The target is the signal recognition particle 19 kDa protein from Methanomicrobiales.

Target sequence: MIIPVIRFTDQTVIMEDERILYPCYFNKELKRSEGRRVPVSAGITKPDTQNIYKAAKKAGLSARTEESKHPAHWTEKGGRIIVSWKGSKEILIKKIAEKLSEGN

Starting antibody Fv, numbered sequentially along each chain: VH: QVQLVQSGPEVKKPGASVKVSCKASGYNLTGLVISWVRQAPGQGLEWLGWIYLPSGTTNYAQKFQGRVTMTTDTSTSTASMELRSLRSDDTAVYYCARLRLEPLNNPNDYTPLGFDPWGQGTLVTVSS VL: DIQMTQSPVSLSASVGDRVTITCRASQSVSNYLNWYQQKPGRAPKLLIYYASTLQTGGPSRFSGRGSETEFSLTISSLQPEDFATYYCQQVMGDPYTFGQGTKLEIK

The two are predicted to dock like this:
């Protein structure tokens, strides 16, 4: 519940040229309050890091997987994916979701 | 890797101001947040605030609100910290350090991690 | 402000010893607790962040534990290069605050 949050008003803020993605972003069985970040129609059932990694590769992106130490209570433990990306994270999430819908 | 190099030592009289600069270099300098921390001789560490280099957005520790100003020069990747109305107990080594951030679920939200790397420090001496 | 209190203030130990330093917060900081090492005349160096995550390139003999208000840093087998002062830091609340430090002497 209580998490220290820093918010930047600039939607184009890029911390580094890498973005962290969690499988819960794409889980159609979760509520948005539980960590889903795509519409239900764009999600998949019980996504894992391998699903997201393969989708990133299909999108032509450089990616790797890591074991997760994320503090959020809203996500399932199971690792994370680091993707090379300079644009907004929201656009990246949509791009990955498109490739997930094309099957595994 | 990011490196932070600070300006040289300063000697000031009480009532004066001092400006310390911190130049960032290395890979992937976009999105840098620079914190300022001081350490009085033989004492611990005290955080003054941070500045987000791309926009100049700041967060000052309340103790220093009104006396501190942090600025950026994006053309040189330099953050600066000015402390005004100096007193003898402002004598310290002043450090800049990158505040590392982790993205949260919301696209504009981040949570603080640690400070890494640090600049080499700048001694500011305030004496009459 | 969240007060961070370290113990002990100073400590002497021999090479090979297991050393534990503690840090207490005046209110919960969840896991938003970092550990730094500082050698004389040098800037602090990040060792542990988020209570227990070892900074990349850090020696595996360092480990962090705890949550909320009580935290510890452990060195499993003390080496000569570990002579330094160690600081905890919370980043849960504004202002970010540090413990007063623990000076570790080898002997």
């Amino acid at each position: 519940m209580i998490i220290p949050v820093i918010r930047f008003t600039d939607q184009t803020v890029i911390m580094e040229d890498e973005r962290i993605l969690y499988p819960c972003y794409f889980n159609k069985e979760l509520k948005r309050s539980e960590g889903r970040r795509v519409p239900v129609s764009a999600g998949i059932t019980k996504p894992d890091t391998q699903n997201i990694y393969k989708a990133a590769k299909k999108a032509g992106l450089s990616a790797r997987t890591e074991e997760s130490k994320h503090p959020a209570h809203w996500t399932e433990k199971g690792g994370r994916i680091i993707v090379s990306w300079k644009g907004s994270k929201e656009i990246l999430i949509k791009k990955i979701a498109e490739k997930l819908s094309e099957g595994n | 890797q990011v490196q932070l190099v600070q300006s040289g030592p300063e000697v000031k009289k009480p009532g004066a101001s001092v400006k310390v600069s911190c130049k960032a270099s290395g890979y992937n300098l976009t999105g840098l947040v620079i914190s300022w921390v001081r350490q009085a001789p033989g004492q611990g560490l005290e955080w003054l605030g941070w500045i987000y280099l791309p926009s100049g957005t700041t967060n000052y520790a309340q103790k220093f609100q009104g006396r501190v100003t942090m600025t950026t020069d994006t053309s040189t990747s330099t953050a600066s910290m000015e402390l005004r109305s100096l007193r003898s107990d402002d004598t310290a080594v002043y450090y800049c350090a990158r505040l590392r951030l982790e993205p949260l679920n919301n696209p504009n939200d981040y949570t603080p991690l640690g400070f890494d790397p640090w600049g080499q420090g700048t001694l500011v001496t305030v004496s009459s | 402000d969240i007060q961070m209190t370290q113990s002990p203030v100073s400590l002497s130990a021999s090479v090979g010893d297991r050393v534990t330093i503690t840090c207490r917060a005046s209110q919960s900081v969840s896991n938003y607790l970092n550990w730094y090492q500082q050698k004389p005349g040098r800037a602090p160096k990040l060792l542990i962040y988020y209570a227990s995550t070892l900074q990349t390139g850090g020696p595996s003999r360092f480990s962090g534990r705890g949550s909320e208000t009580e935290f510890s840093l452990t060195i499993s087998s003390l080496q000569p290069e570990d002579f330094a002062t160690y600081y905890c830091q919370q980043v849960m609340g504004d202002p970010y605050t540090f413990g007063q430090g623990t000076k570790l002497e080898i002997k």

Every structure here is a model, and every binding outcome is a prediction drawn from it rather than a measurement.

Is it true that mutating VH asparagine 108 to aspartate would leave predicted binding unaffected? Yes, it is essentially unaffected. Both versions of this CDR-H3 residue form a backbone hydrogen bond with target Phe8. In a shifted pose, the aspartate also meets target Arg7 and Thr9 and bonds to Gln11, with no net benefit. The starting design remains the reference, the best design so far.

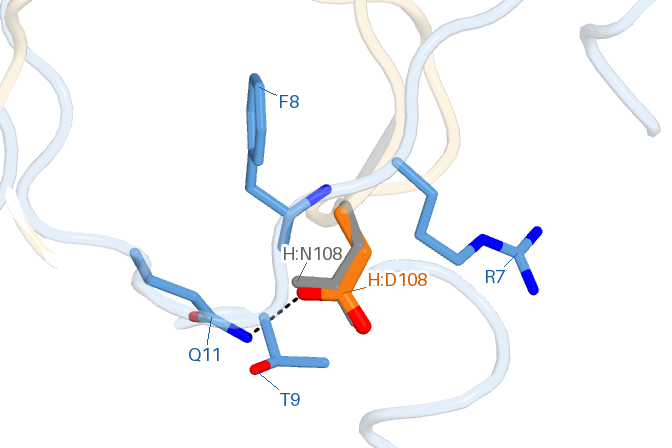
VH asparagine 108 to aspartate beside target Arg7, Phe8, Thr9 and Gln11, with the old side chain gray, the new one orange and target residues blue. Only one of the repeated predictions is pictured each time, with dashes for its possible hydrogen bonds; only those that persist from model to model count as bonds in the text.

What is the expected outcome of VH proline 112 to phenylalanine, with VL tyrosine 50 to lysine and methionine 92 to phenylalanine? Binding is likely impaired. In the reference, VH Pro112 rests against target Pro4 and Ile6, VL Met92 against Ile2 and Pro4, and VL Tyr50 has no stable partner. The mutant cannot be placed reliably, perhaps because two new rings crowd the same hydrophobic patch.

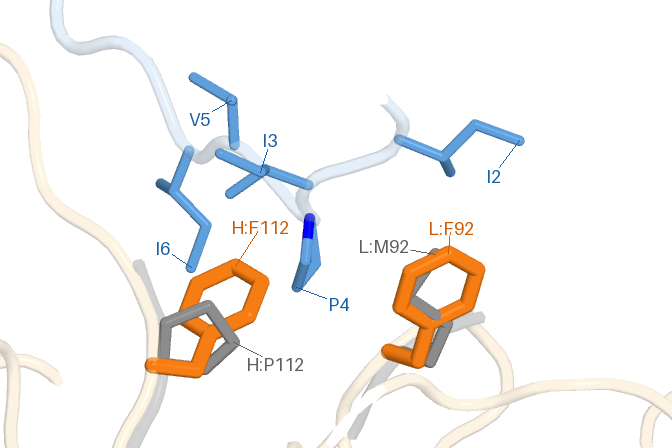
VL methionine 92 and VH proline 112, each to phenylalanine, near target Ile2, Pro4 and Ile6.

Does VH glycine 31 to serine leave predicted affinity intact? Yes, it stays about the same. This CDR-H1 glycine only grazes target Ile14 and Met15. Serine settles against Ile14, but the pose moves and VH Tyr52 loses target Val13, plausibly an even trade. The reference stands.

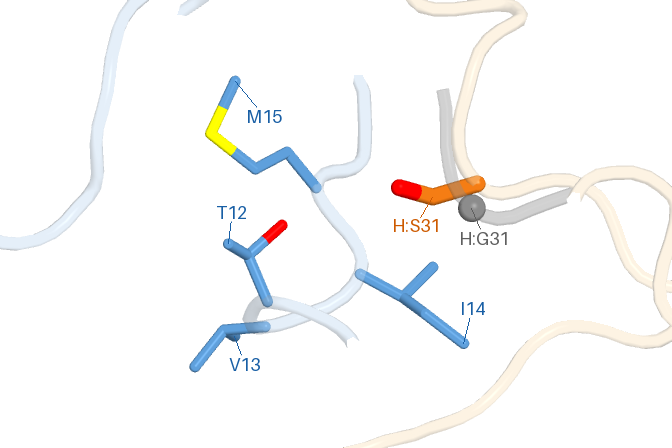
VH glycine 31 to serine near target Val13, Ile14 and Met15.

Would VL tyrosine 50 to arginine leave modeled binding unaffected? Yes, essentially. Neither residue at this CDR-L2 position engages the target consistently. As the pose shifts, VL Tyr32 gains target Ile3 while VH Thr111 loses its hydrogen bond to the Pro4 backbone. The mutation is not kept.

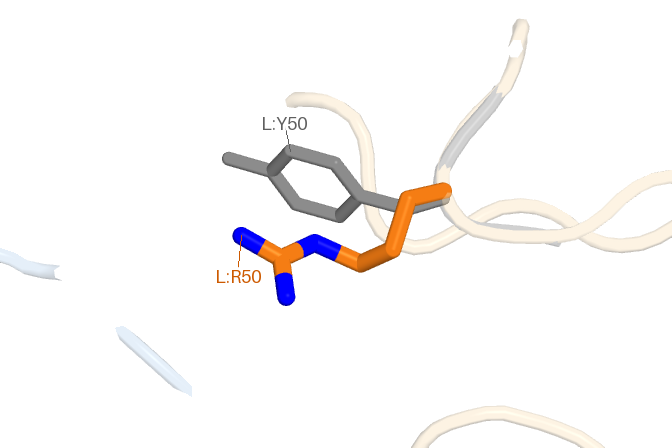
VL tyrosine 50 to arginine, with no target residue close enough to draw.

What should we expect from VH tyrosine 52 to arginine and tyrosine 110 to phenylalanine, with VL tyrosine 32 to threonine? Predicted binding improves, and this mutant becomes the reference. VH Arg52, in CDR-H2, keeps target Phe8 but gives up Val13. VH Phe110 keeps Phe8 and the backbone bond to Ile6 but gives up Met15, and VL Thr32 still touches Pro4. In the shifted pose, VH Leu104 reaches target Ile3 and VL Ser30 bonds to the Ile2 backbone. A better grip on the target's N-terminus may explain the gain, though no single mutation can be credited.

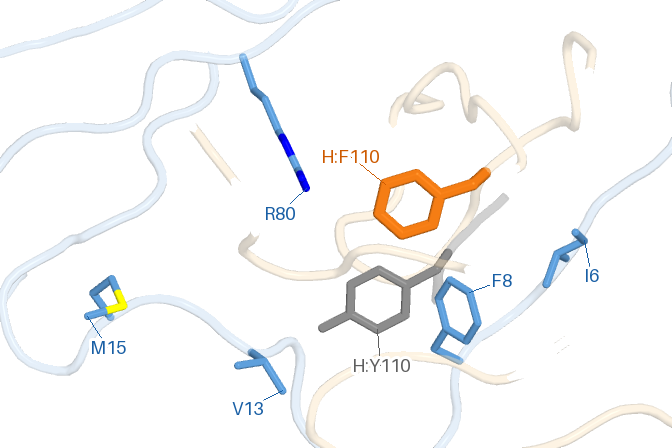
VH tyrosine 110 to phenylalanine near target Ile6, Phe8 and Met15.

Is modeled affinity intact after VH threonine 30 to serine and asparagine 105 to threonine, with VL threonine 32 to phenylalanine? Yes, it is about level. The pose shifts, VH Thr105 meets target Glu34 where asparagine skimmed Glu76, and VL Phe32 covers Ile3 as well as Pro4. However, VH residue 30 leaves target Val13 and VL Ser30 loses its bond to Ile2. These changes seem to cancel, and the reference stays.

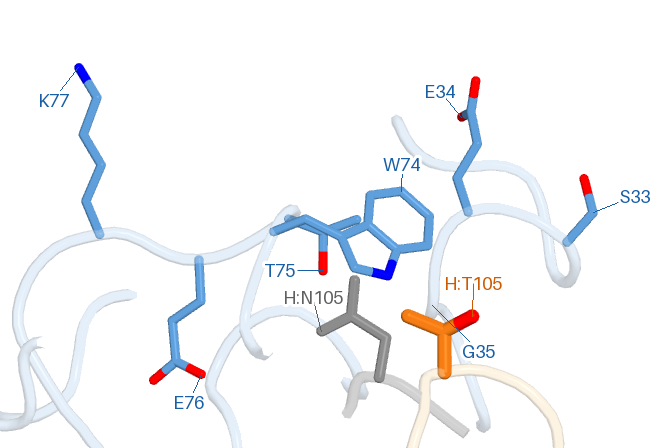
VH asparagine 105 to threonine near target Glu34 and Glu76.

Would VH threonine 111 to leucine and proline 112 to phenylalanine, with VL methionine 92 to lysine, leave predicted binding unaffected? No, it drops sharply, and no dependable pose emerges. All three original residues engage target Pro4. Leucine cannot supply threonine's hydroxyl, phenylalanine is much bulkier than proline, and lysine brings charge to a nonpolar patch, so any could contribute.

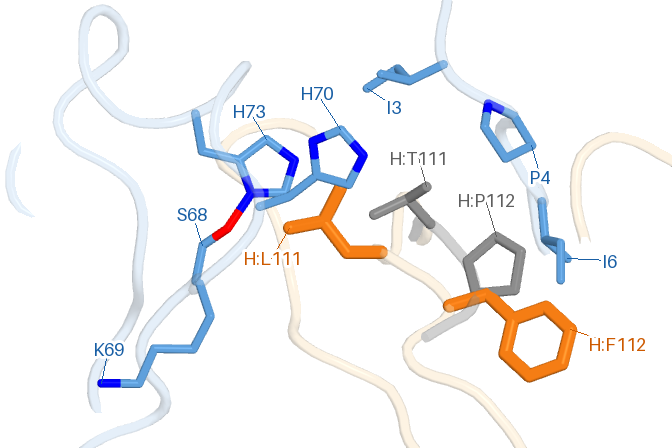
VH threonine 111 to leucine and proline 112 to phenylalanine near target Pro4, Ile6 and His70.

What is the expected effect of VH leucine 99 to valine, asparagine 108 to aspartate and proline 112 to phenylalanine? Binding is likely much impaired, with the complex unresolved. VH Leu99 only brushes target Ile6, and VH Asp108 is tolerated alone in the starting design. Suspicion falls on VH Phe112, shared by all three mutants so far that lack a reliable pose, although it is never tested alone.

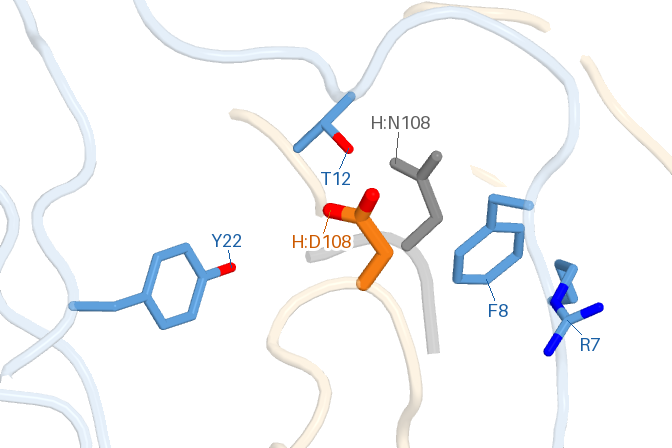
VH asparagine 108 to aspartate near target Arg7 and Phe8.

Do VH arginine 52 to glutamine, proline 54 to serine and asparagine 106 to glycine leave predicted affinity intact? No, it drops. VH Gln52 still lies against target Phe8, but residue 54 loses Val13 and residue 106 its faint contact with Arg7. The shifted pose gives VH Asn108 another bond to the Phe8 backbone, apparently too little to compensate.

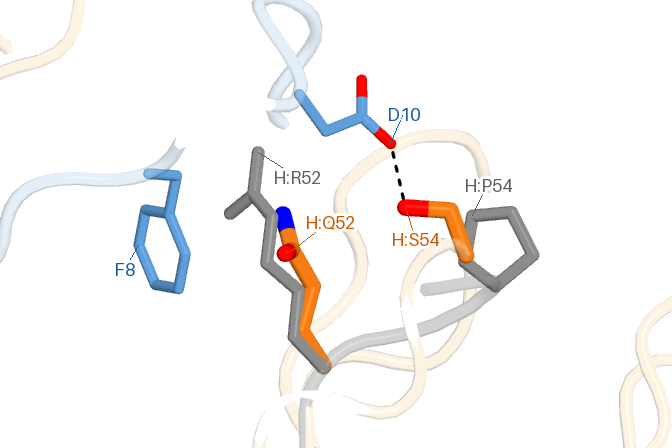
VH arginine 52 to glutamine and proline 54 to serine near target Phe8 and Asp10.

Is it true that VH threonine 30 to serine, glutamate 102 to aspartate and phenylalanine 110 to isoleucine would leave modeled binding unaffected? No, it falls steeply, and the pose becomes uncertain. VH Ser30 has been tolerated before, making the CDR-H3 mutations likelier causes. Aspartate may be too short to reach target Ser68 and Lys69 as glutamate does, and isoleucine lacks the ring that lies against Phe8.

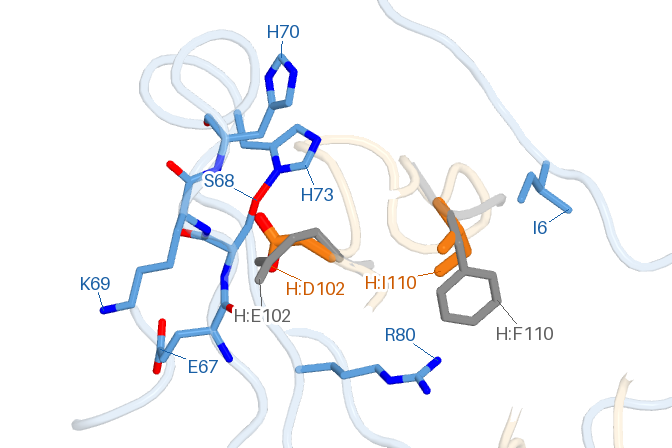
VH phenylalanine 110 to isoleucine and glutamate 102 to aspartate near target Ile6, Ser68 and Lys69.

What is the expected outcome of VH threonine 30 to serine, proline 54 to serine and arginine 100 to glutamate? Binding is likely much improved, and this mutant becomes the reference. Residues 30 and 54 trade packing against target Val13 for hydrogen bonds: VH Ser30 bonds to the Val13 backbone while touching Thr12, and VH Ser54 bonds to Asp10. The pose shifts, bringing VH Asn28 to target Ala63 and VH Pro103 to Gln50. Residue 100 has no consistent partner before or after. Each serine has appeared earlier without a gain, so the benefit may depend on the combination or an indirect effect of the charge reversal.

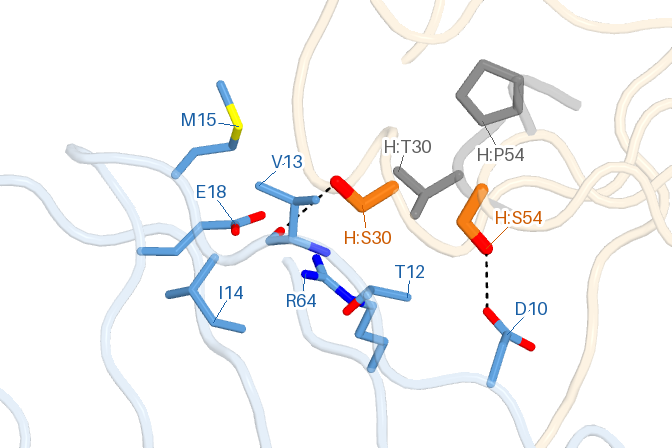
VH threonine 30 and proline 54, each to serine, near target Asp10, Thr12 and Val13.

Is predicted affinity intact after VH asparagine 28 to tryptophan and glycine 31 to leucine, with VL valine 91 to leucine? No, it drops greatly. VH Asn28 nestles against target Ser62, Ala63 and Arg64, bonding to the last two, whereas tryptophan meets only Met15. VH Leu31 finds no lasting contact, and VL residue 91 still just grazes Pro4. Losing the asparagine's network is the likeliest cause, despite a new bond from VH Ser30 to target Arg64.

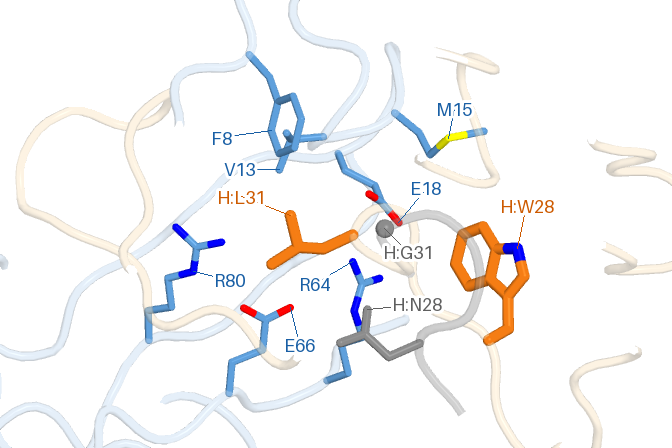
VH asparagine 28 to tryptophan and glycine 31 to leucine near target Met15 and Arg64.

Would VH aspartate 109 to glycine leave predicted binding unaffected? No, it rises, and the mutant becomes the reference. The aspartate touches target Val5 and forms a salt bridge with Arg7, while glycine hardly reaches either. VH Asn108 now bonds to Arg7, although it loses the Glu67 backbone and VH Pro107 loses Glu66. Glycine's flexibility may let CDR-H3 settle better, outweighing the salt bridge.

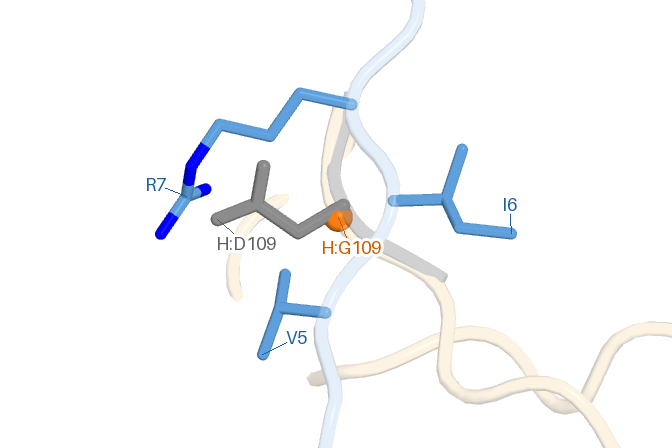
VH aspartate 109 to glycine beside target Val5, Ile6 and Arg7.

What should we expect from VH tyrosine 27 to valine, asparagine 28 to tyrosine and asparagine 106 to methionine? Binding is likely much impaired. Residues 27 and 106 make only glancing contacts either way. VH Asn28 now bonds to target Ser62, Arg64, Ile82 and Ser84, and tyrosine exchanges all this for contact with Met15. VH Arg52 and Ser55 also lose their packing against target Asp10. As with tryptophan, a large ring seems unable to replace the compact amide.

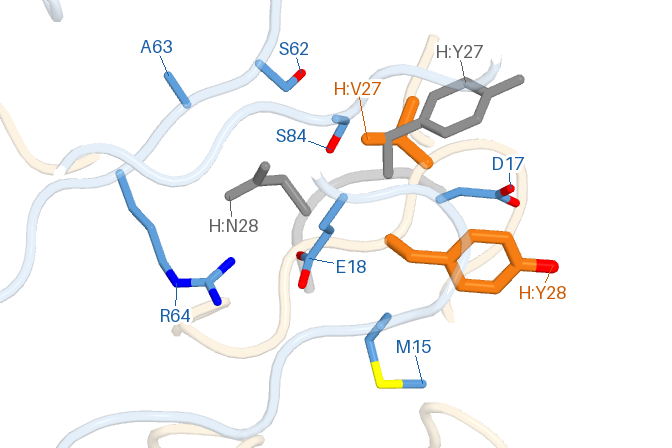
VH asparagine 28 to tyrosine and tyrosine 27 to valine near target Met15, Ser62, Arg64 and Ser84.

Does VH asparagine 105 to threonine, alone, leave modeled affinity as it is? No, it increases, making this mutant the reference. Asparagine leans on target Gln50, while threonine only skims Asp48, Thr49 and Gln50. The contacts do not explain the gain. The same mutation gave no net gain earlier, in a different pose and with other mutations.

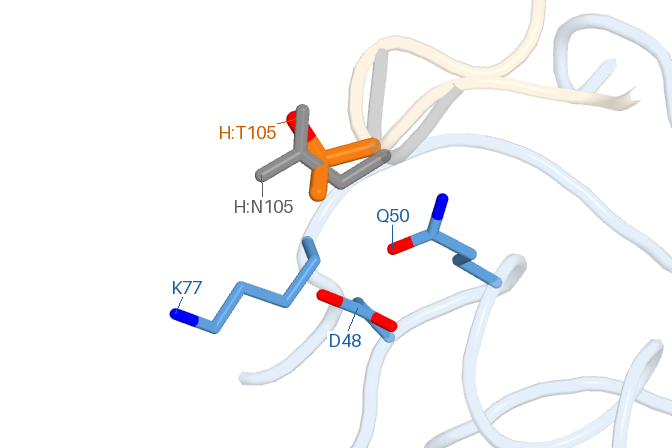
VH asparagine 105 to threonine near target Asp48 and Gln50.

Is it true that VH proline 103 to valine would leave predicted binding unaffected? No, it drops sharply, with no trustworthy pose. The proline sits against target Tyr53 and Thr65, and its backbone bonds to Gln50. Valine is similarly sized and nonpolar, which suggests that the ring's shape and its restraint on CDR-H3 are what matter.

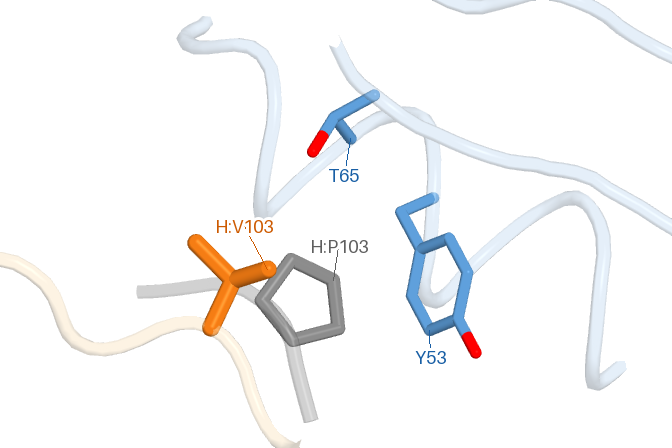
VH proline 103 to valine beside target Tyr53 and Thr65.

What is the expected effect of VH serine 30 to threonine and arginine 52 to tyrosine, with VL glycine 93 to serine? Binding is likely much impaired. VH Thr30 loses the bond to the target Val13 backbone, and VH Tyr52 keeps Phe8 but has only a hydrogen bond to Asp10 where arginine makes a salt bridge. VL residue 93 stays out of regular contact. VH Asn28 also slips from target Ser62 and Ala63, and new bonds from VH Glu100 to Tyr53 and Lys57 apparently cannot make up the loss.

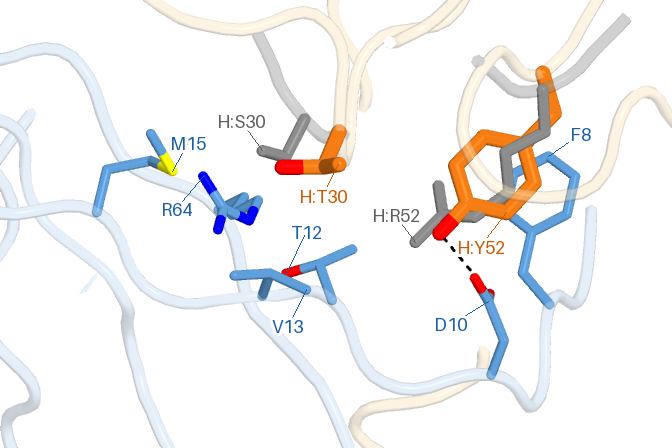
VH arginine 52 to tyrosine and serine 30 to threonine near target Phe8, Asp10, Thr12 and Val13.

Does VH glycine 31 to aspartate leave predicted affinity intact? No, it falls steeply. Aspartate presses against target Arg64, which glycine scarcely touches, but forms no salt bridge. VH Gln1 and Asn28 lose bonds to target Ser62, and Asn28 leaves Ala63. Serine is tolerated here in the starting pose, but in this one the added side chain seems to dislodge CDR-H1.

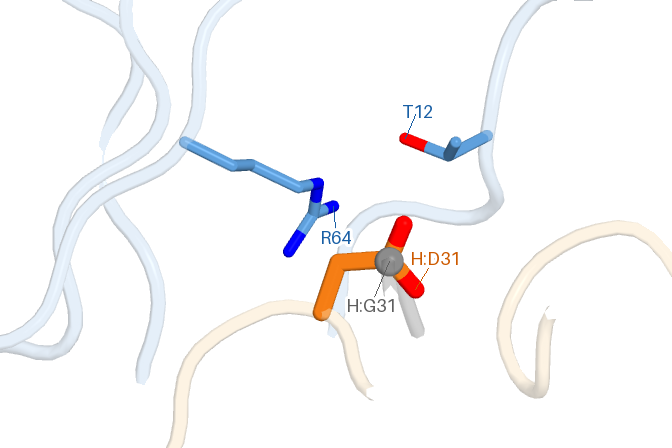
VH glycine 31 to aspartate near target Thr12 and Arg64.

The best design is the reference established by VH asparagine 105 to threonine alone. Its modeled interface is confident, and it is predicted to bind far better than the start. It carries VH Ser30, Arg52, Ser54, Glu100, Thr105, Gly109 and Phe110, and VL Thr32.

Final sequence: VH: QVQLVQSGPEVKKPGASVKVSCKASGYNLSGLVISWVRQAPGQGLEWLGWIRLSSGTTNYAQKFQGRVTMTTDTSTSTASMELRSLRSDDTAVYYCARLELEPLTNPNGFTPLGFDPWGQGTLVTVSS VL: DIQMTQSPVSLSASVGDRVTITCRASQSVSNTLNWYQQKPGRAPKLLIYYASTLQTGGPSRFSGRGSETEFSLTISSLQPEDFATYYCQQVMGDPYTFGQGTKLEIK

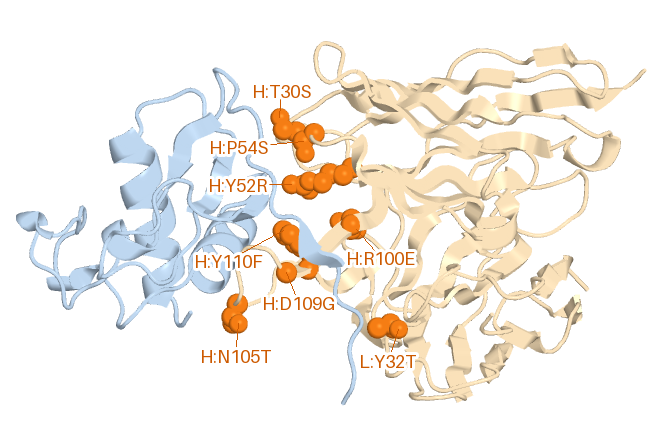
The whole final complex, with the target pale blue, the binder pale orange and side chains that differ from the start as orange spheres.

The predictions favor a binder that follows the target from Ile2 to Phe8. VH Asn108 and Phe110 pair with its backbone, and VH Thr111 bonds to Pro4. Nonpolar side chains cover this stretch: VH Val33, Trp50 and Phe110 around Phe8, VH Leu104 at Ile3 and Val5, and VH Pro112 and VL Met92 around Pro4.

Beyond that core, they favor a compact amide at VH 28 for target Ser62, Arg64, Ile82 and Ser84, and small hydroxyl residues at VH 30 and 54 with arginine at 52 for Asp10 through Val13, though these preferences come from combined mutations. Single mutations support glycine at VH 31 and 109, proline at 103 and threonine at 105. The models argue against aspartate at VH 31, valine at 103 and, less directly, large rings at 28 or 112.